The target was ribosomal RNA large subunit methyltransferase H.

Target sequence: MEITIVAVGKIKERYLKEGIAEYLKRLSPYARLAVIEVDDENAPENLSPAEAEKVVKKEGERILAKITPSSFVIALDLKGKNLSSEEFAHFISEKNLYGQSKLTFIIGGSLGLSREVLERADFKLSFGRMTYPHQLMRLILLEQIYRAFKIIRGEPYHK

Starting binder sequence: QYHFSFDDGSYDLHHMYEFIKRLYEDLKRRVDDDDDDDDDDKEQFKQFEKFFFDFEREYYRAMQ

Co-folded model of the target and the binder:
């Protein structure tokens, strides 16, 4: 199974870089993982709605350019479907079983995802209504994918 | 509202909390050590600590 994570922005925090590297290492026996960073746009807090839309659209164009047309696309979105760890594991297992062996997860920048990215997504996933720092979302996603593979394989970790 | 399923408790929320709490404890230990004088690491810890206390408060509220 191939899993690509397309995320907006660079990770600057040392603990996040180290955590991401650790989970990529843990995941290597289960799947071929890649993380693709696309550039963020500089977005001051006092953006007009029109300025915000331009930022999100530009980031969206960069995201879309990195998506393999044949991949199944999962967008992380606060309004997306809420899955338990067991449901997420089942979701991943079913995609692999039914020929969708290329998954692309999308993590937006601080202003979220463009309409075009959301329309390209085959599924919208939510980790709930909590606001996480968007750079932390990369680490959270990797840990949840690792947990999903441990559940799929019946290996100790989830309990 | 949290998005994780609950059966007799916050099973998935509990695992998320444990993951984030261990990350906080590890980061706190690194900052408390004199091995690293980097001011950026201290500022990053303060930002994460603020997030963690807010997250922990919401976790305990959900467990009631």
């Amino acid at each position: 199974m191939e899993i690509t994570i397309v995320a907006v922005g660079k990770i600057k925090e040392r603990y996040l870089k180290e955590g991401i590297a650790e989970y990529l290492k843990r995941l290597s026996p289960y799947a071929r993982l890649a993380v693709i960073e696309v550039d963020d746009e500089n977005a001051p807090e006092n953006l007009s709605p029109a300025e915000a839309e331009k930022v999100v659209k530009k980031e969206g164009e960069r995201i879309l350019a990195k998506i393999t047309p044949s991949s199944f696309v999962i967008a992380l979105d606060l309004k997306g479907k809420n899955l338990s760890s067991e449901e997420f594991a089942h979701f991943i297992s079913e995609k692999n079983l039914y020929g969708q062996s290329k998954l692309t997860f999308i993590i937006g920048g601080s202003l979220g995802l463009s309409r075009e990215v959301l329309e390209r997504a085959d599924f919208k996933l939510s980790f709930g209504r909590m606001t996480y720092p968007h750079q932390l979302m990369r680490l959270i996603l990797l840990e949840q994918i690792y947990r999903a593979f441990k559940i799929i394989r019946g290996e100790p970790y989830h309990k | 509202q949290y998005h994780f399923s609950f059966d007799d408790g916050s099973y998935d929320l509990h695992h998320m909390y444990e993951f984030i709490k261990r990350l906080y404890e590890d980061l706190k230990r690194r900052v408390d050590d004199d091995d690293d004088d980097d001011d950026d690491d201290k500022e990053q810890f303060k930002q994460f600590e603020k997030f963690f206390f807010d997250f922990e408060r919401e976790y305990y509220r959900a467990m009631q």

All structures and binding outcomes described here are computational predictions, and none was measured.

## Mutant 1: F4L and H14R

With F4L and H14R, the binder scored above the starting design. In the N-terminal loop, F4 had grazed target N82, whereas L4 made no lasting contact. In the first helix, H14 had no steady partner, and the arginine just reached target K159. Binder I20 also gained packing against target I140. These modest changes did not clearly explain the gain, but both replacements were kept in the new incumbent.

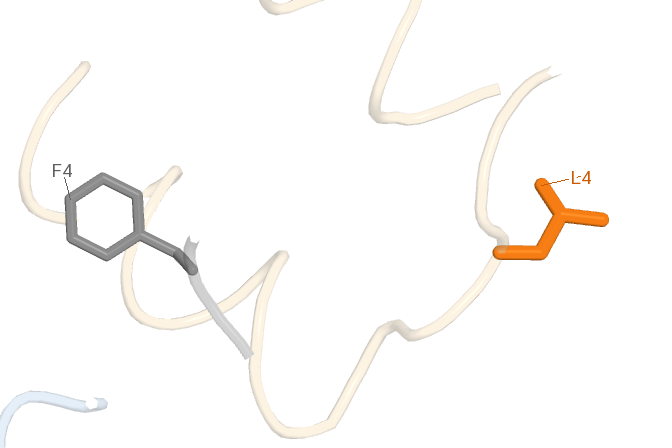
F4L, with the old binder overlaid on the new pose, the old side chain gray and the new one orange; target residues, blue in close-ups, are too distant to appear. These views use one predicted model apiece and draw its polar contacts as dashes; the text counts only contacts that most of the models share.

## Mutant 2: D12H and F51V

Together, D12H and F51V were predicted to be severely damaging and were discarded. D12, in the first helix, had packed against target S84 and S85 and hydrogen-bonded to the backbone and side chain of S85. F51, in the second helix, had rested on target Y132, P133 and L136. The mutant could not be placed reliably, and either the lost carboxylate or the lost ring might have been responsible.

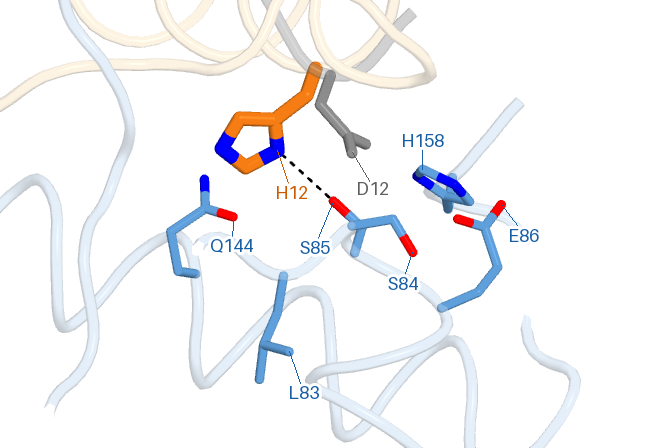
D12H beside target S84, S85 and E86.

## Mutant 3: G9E

G9E left predicted affinity essentially unchanged. Neither residue made steady target contact from this position in the first helix, although the pose shifted and binder L23 lost its packing on target L139. The incumbent was retained.

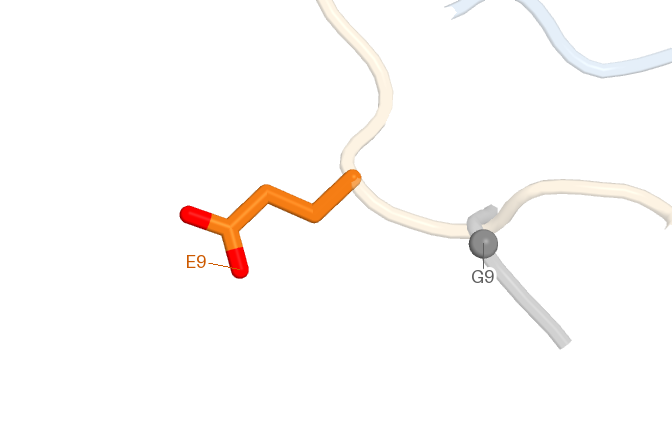
G9E, with the old binder overlaid on the new pose and no target residue near enough to draw.

## Mutant 4: F19I and F51L

Predicted affinity fell sharply with F19I and F51L, and neither was kept. F19, in the first helix, had packed against target Y23, L139, I140 and E143, while F51 covered the patch around target P133. No dependable pose emerged. Both replacements preserved hydrophobicity, suggesting that ring size or shape mattered at one or both sites.

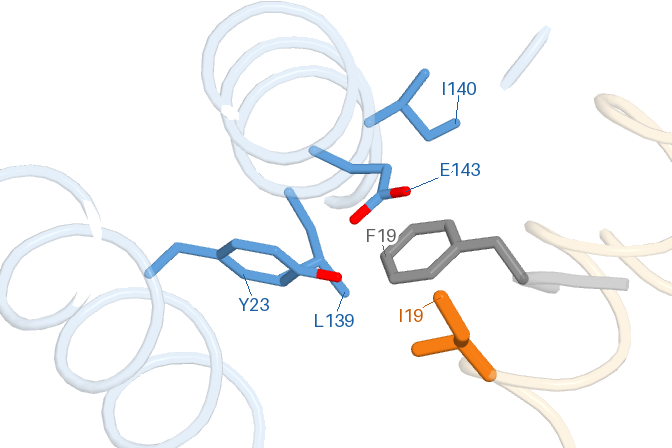
F19I with target Y23, L139, I140 and E143.

## Mutant 5: D12A and F48M

The mutant carrying D12A and F48M scored far below the incumbent and was set aside. Alanine lacks the carboxylate that D12 had presented to target S85, and methionine lacks the ring that F48, in the second helix, had laid against target Y15 and L136. The binding mode was uncertain, and the two effects could not be separated.

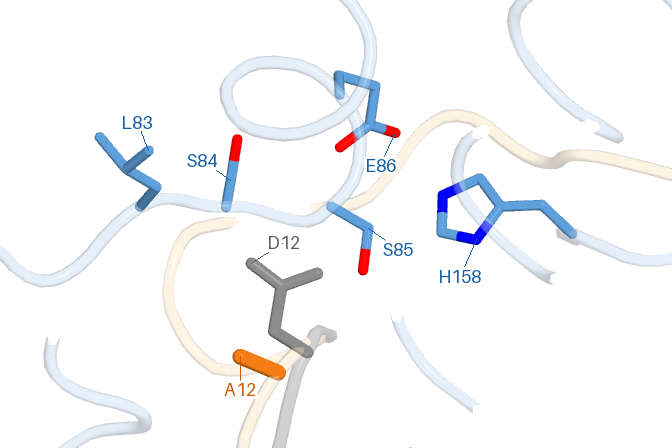
D12A, overlaid on the earlier design's pose, near target S84, S85 and E86.

## Mutant 6: R14Q and L23M

With R14Q and L23M, the binder was predicted to bind more weakly. Glutamine lost the marginal contact of binder R14 with target K159. In the first helix, L23 had packed on target Y15 and L139, but M23 retained only L139. Binder I20 moved from target I140 to Y132, and D12 gained a hydrogen bond to the target S84 backbone. Poorer coverage of Y15 may have contributed to the decline, and the incumbent stood.

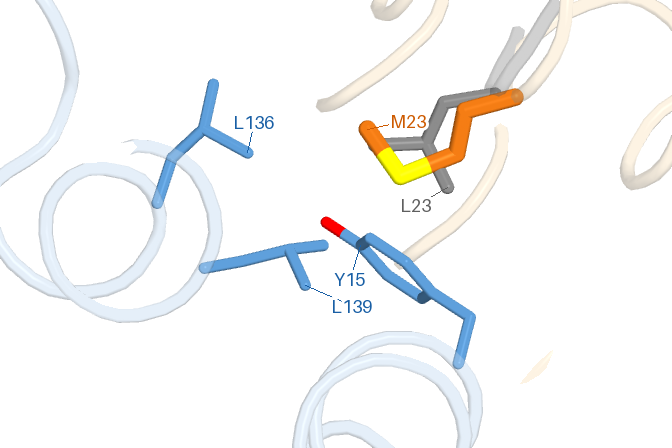
L23M among target Y15, L136 and L139.

## Mutant 7: R14H and M16Q

Combining R14H with M16Q lowered predicted affinity, so neither was carried forward. The reversion to histidine removed the slight contact with target K159. M16, in the first helix, had packed against target Y132, I140 and Q144; glutamine instead hydrogen-bonded to Y132 and the F127 backbone. Binder D12 again bonded to the target S84 backbone. The new polar contacts may have been a poor exchange for hydrophobic packing, although the loss of arginine could also have mattered.

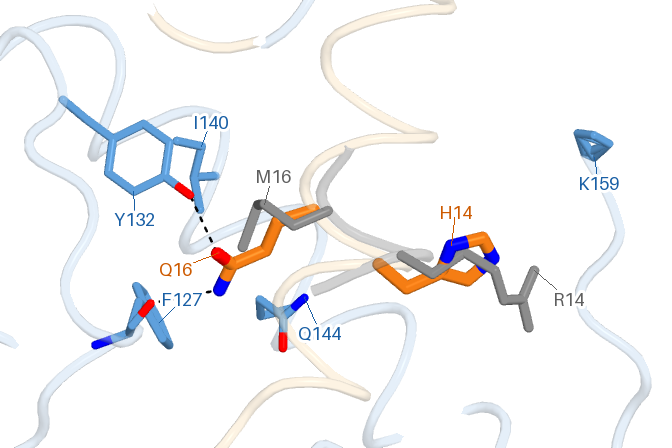
M16Q and R14H with target F127, Y132, I140, Q144 and K159.

## Mutant 8: M16Y and R30H

M16Y with R30H was predicted to be highly damaging, and the pair was dropped. Tyrosine put a rigid, bulky ring where the flexible M16 had fitted against target Y132 and I140. R30, in the first helix, had formed a salt bridge with target E18 despite lying near the like-charged target R14; histidine is shorter and mostly neutral. Without a reliable pose, crowding and loss of the salt bridge both remained possible causes.

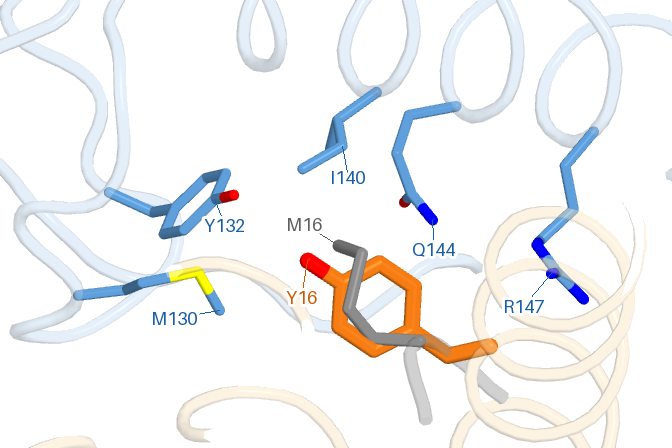
M16Y near target M130, Y132, I140 and Q144.

## Mutant 9: D12E and D37V

Predicted affinity rose with D12E and D37V. E12 preserved the packing on target S84 and S85 and the hydrogen bonds to S85, and it remained near the like-charged target E86. In the loop between the helices, D37 had made no steady contact, whereas V37 brushed target R14. Neighboring binder D36 gained a salt bridge to that arginine, a possible source of the benefit, although neither replacement was tested alone. This mutant became the incumbent.

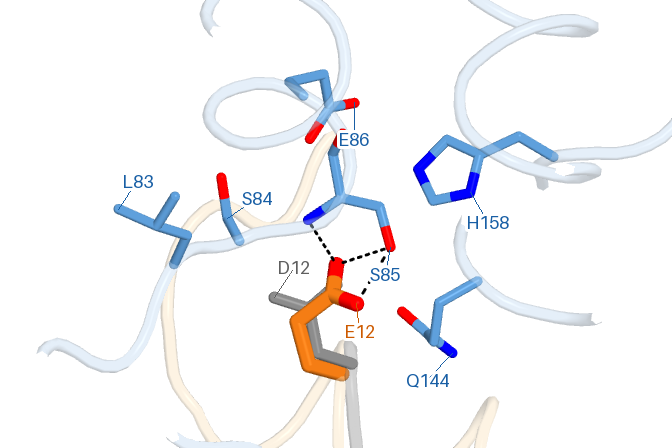
D12E beside target S84, S85 and E86.

## Mutant 10: F51M and E58Q

The combination of F51M and E58Q scored far below the incumbent and was not retained. It removed the ring lying on target Y132, P133 and L136, and neutralized E58, which had packed on target M130 from the second helix. The model gave no trustworthy placement from which to read new contacts.

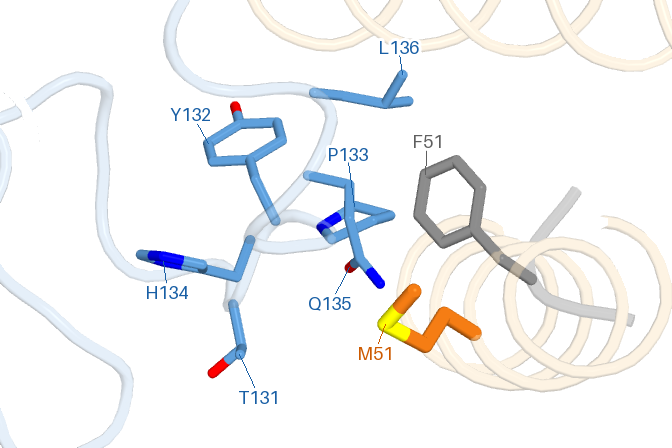
F51M near target T131, Y132, P133 and L136.

## Mutant 11: F51M

On its own, F51M caused a steep fall in predicted affinity and was also dropped. The pose was again unreliable, so this replacement was sufficient to account for the preceding result. Together with the valine and leucine mutants, it suggested that target Y132, P133 and L136 favored a flat aromatic face over hydrophobicity alone.

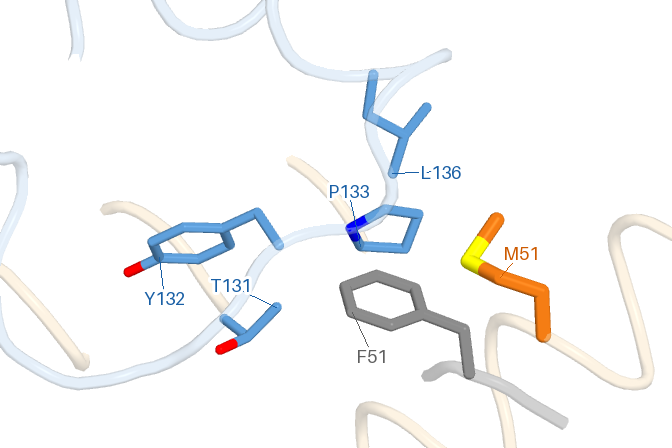
F51M alone, with target T131, Y132, P133 and L136.

## Mutant 12: Q44H

Q44H was predicted to be advantageous and passed into the incumbent. Q44, in the second helix, had packed on target E13 and Y15, while histidine kept the E13 contact and lost Y15. The contacts did not explain the improvement.

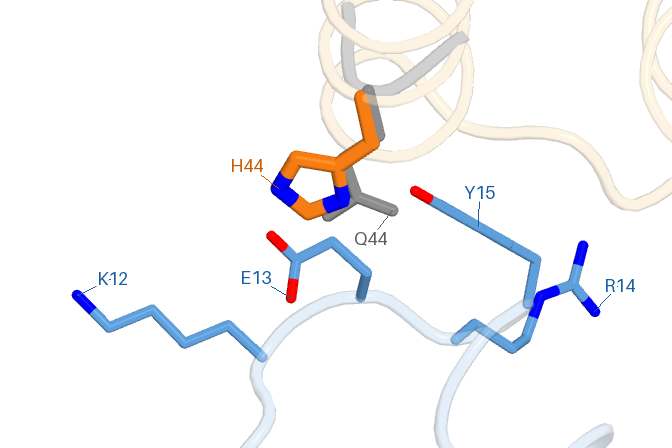
Q44H alongside target K12, E13, R14 and Y15.

## Mutant 13: E58L

The E58L mutant was predicted to bind more weakly than the incumbent, which stayed in place. Glutamate had packed on target M130, but leucine made only glancing contact, and new packing of binder I20 on target Y132 did not compensate. Although leucine is more hydrophobic, its shorter, branched side chain may have reached the methionine less well.

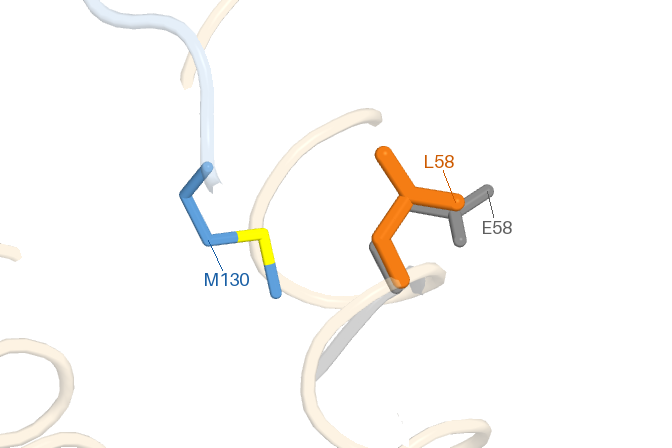
E58L next to target M130.

## Mutant 14: L27W and V37Y

With L27W and V37Y, the binder was predicted to bind more tightly. L27, in the first helix, had packed only on target Y15, whereas tryptophan spanned E13, Y15 and L16. Y37 packed against target R14, which valine had merely brushed. The pose shifted: binder L23 moved from target Y15 to L139, and binder F48 also left Y15. Binder D26 gained a hydrogen bond to Y15, and binder H15 gained one to the target K159 backbone. Broader coverage by the rings plausibly helped, though their separate contributions were unknown. Both entered the incumbent.

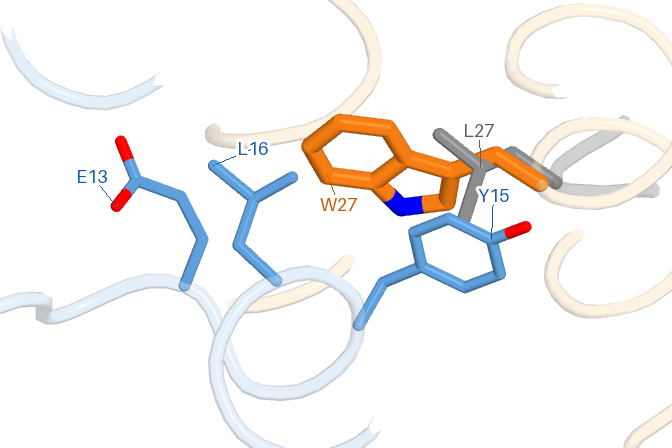
L27W against target E13, Y15 and L16.

## Mutant 15: D41E and Y59W

Predicted affinity fell when D41E and Y59W were introduced in the second helix. E41 kept the salt bridge to target R14 but lost the packing that D41 had provided, and W59 lost the light contact of Y59 with target M130. Binder E58 also left M130, and H44 left target K12. These losses apparently outweighed renewed packing of binder L23 on target Y15 and a hydrogen bond from H44 to target E13. Neither replacement was kept.

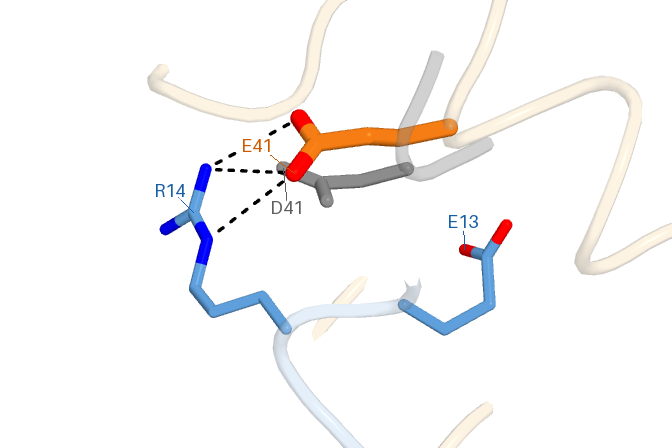
D41E with target E13 and R14.

## Mutant 16: F6Y and F51Y

F6Y and F51Y were predicted to be tolerated, scoring about level with the incumbent. In the N-terminal loop, Y6 lost the packing of F6 on target E86. Y51 preserved the contacts with target Y132, P133 and L136 and added a hydrogen bond to the T131 backbone, consistent with an aromatic preference at this site. Binder I20 moved from target I140 to Y132, and binder R22 approached the like-charged target R147. Gains and losses may have offset each other, and the incumbent was retained.

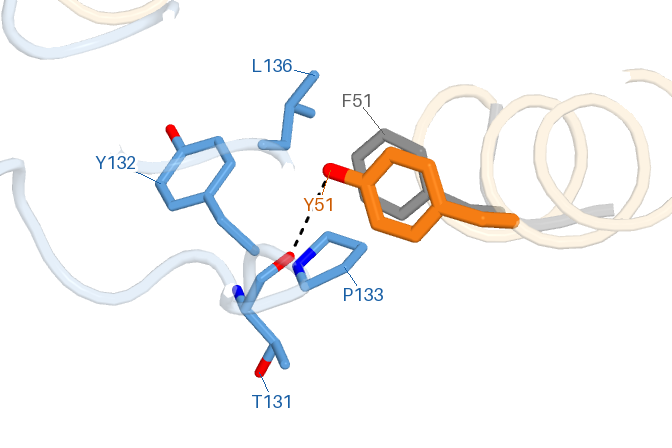
F51Y with target T131, Y132, P133 and L136.

## Final design and target preferences

Mutant 14 was the best design overall, carrying F4L, D12E, H14R, L27W, D37Y and Q44H. It scored far above the starting binder, and its interface was predicted with confidence.

Final binder sequence: QYHLSFDDGSYELRHMYEFIKRLYEDWKRRVDDDDDYDDDDKEHFKQFEKFFFDFEREYYRAMQ

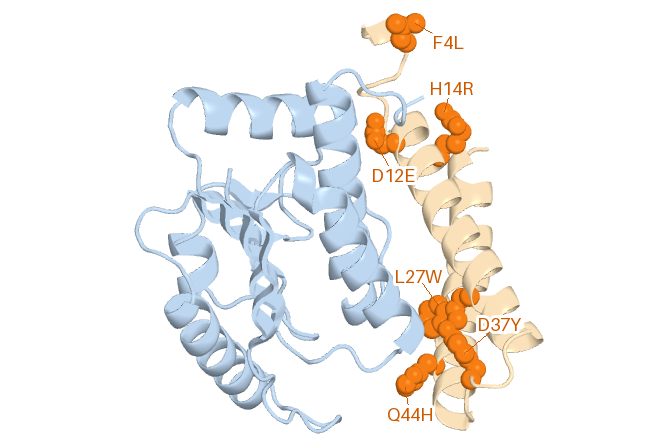
The final complex, with the target pale blue, the binder pale orange and side chains that differ from the start shown as orange spheres.

The predictions favored a hydrophobic center, with binder M16, F19, I20, L23, F48, F51 and F55 covering target M130, Y132, P133, L136, L139 and I140. The clearest requirement was an aromatic ring at binder position 51, either phenylalanine or tyrosine. The evidence for keeping M16, F19, L23 and F48 came only from paired replacements.

Around this center, the predictions favored an acidic residue at binder position 12 to hydrogen-bond with target S85, tryptophan at 27 over target E13, Y15 and L16, and histidine at 44 beside target K12 and E13. Target R14 was well served by binder D36, Y37 and D41, and target E18 by binder R30. Arginine at binder position 14 accompanied better outcomes but was never tested alone.

The predictions argued most directly against nonaromatic residues at binder position 51 and leucine in place of E58. More tentatively, they disfavored removing the acid at 12, placing glutamine or tyrosine at 16, and lengthening D41.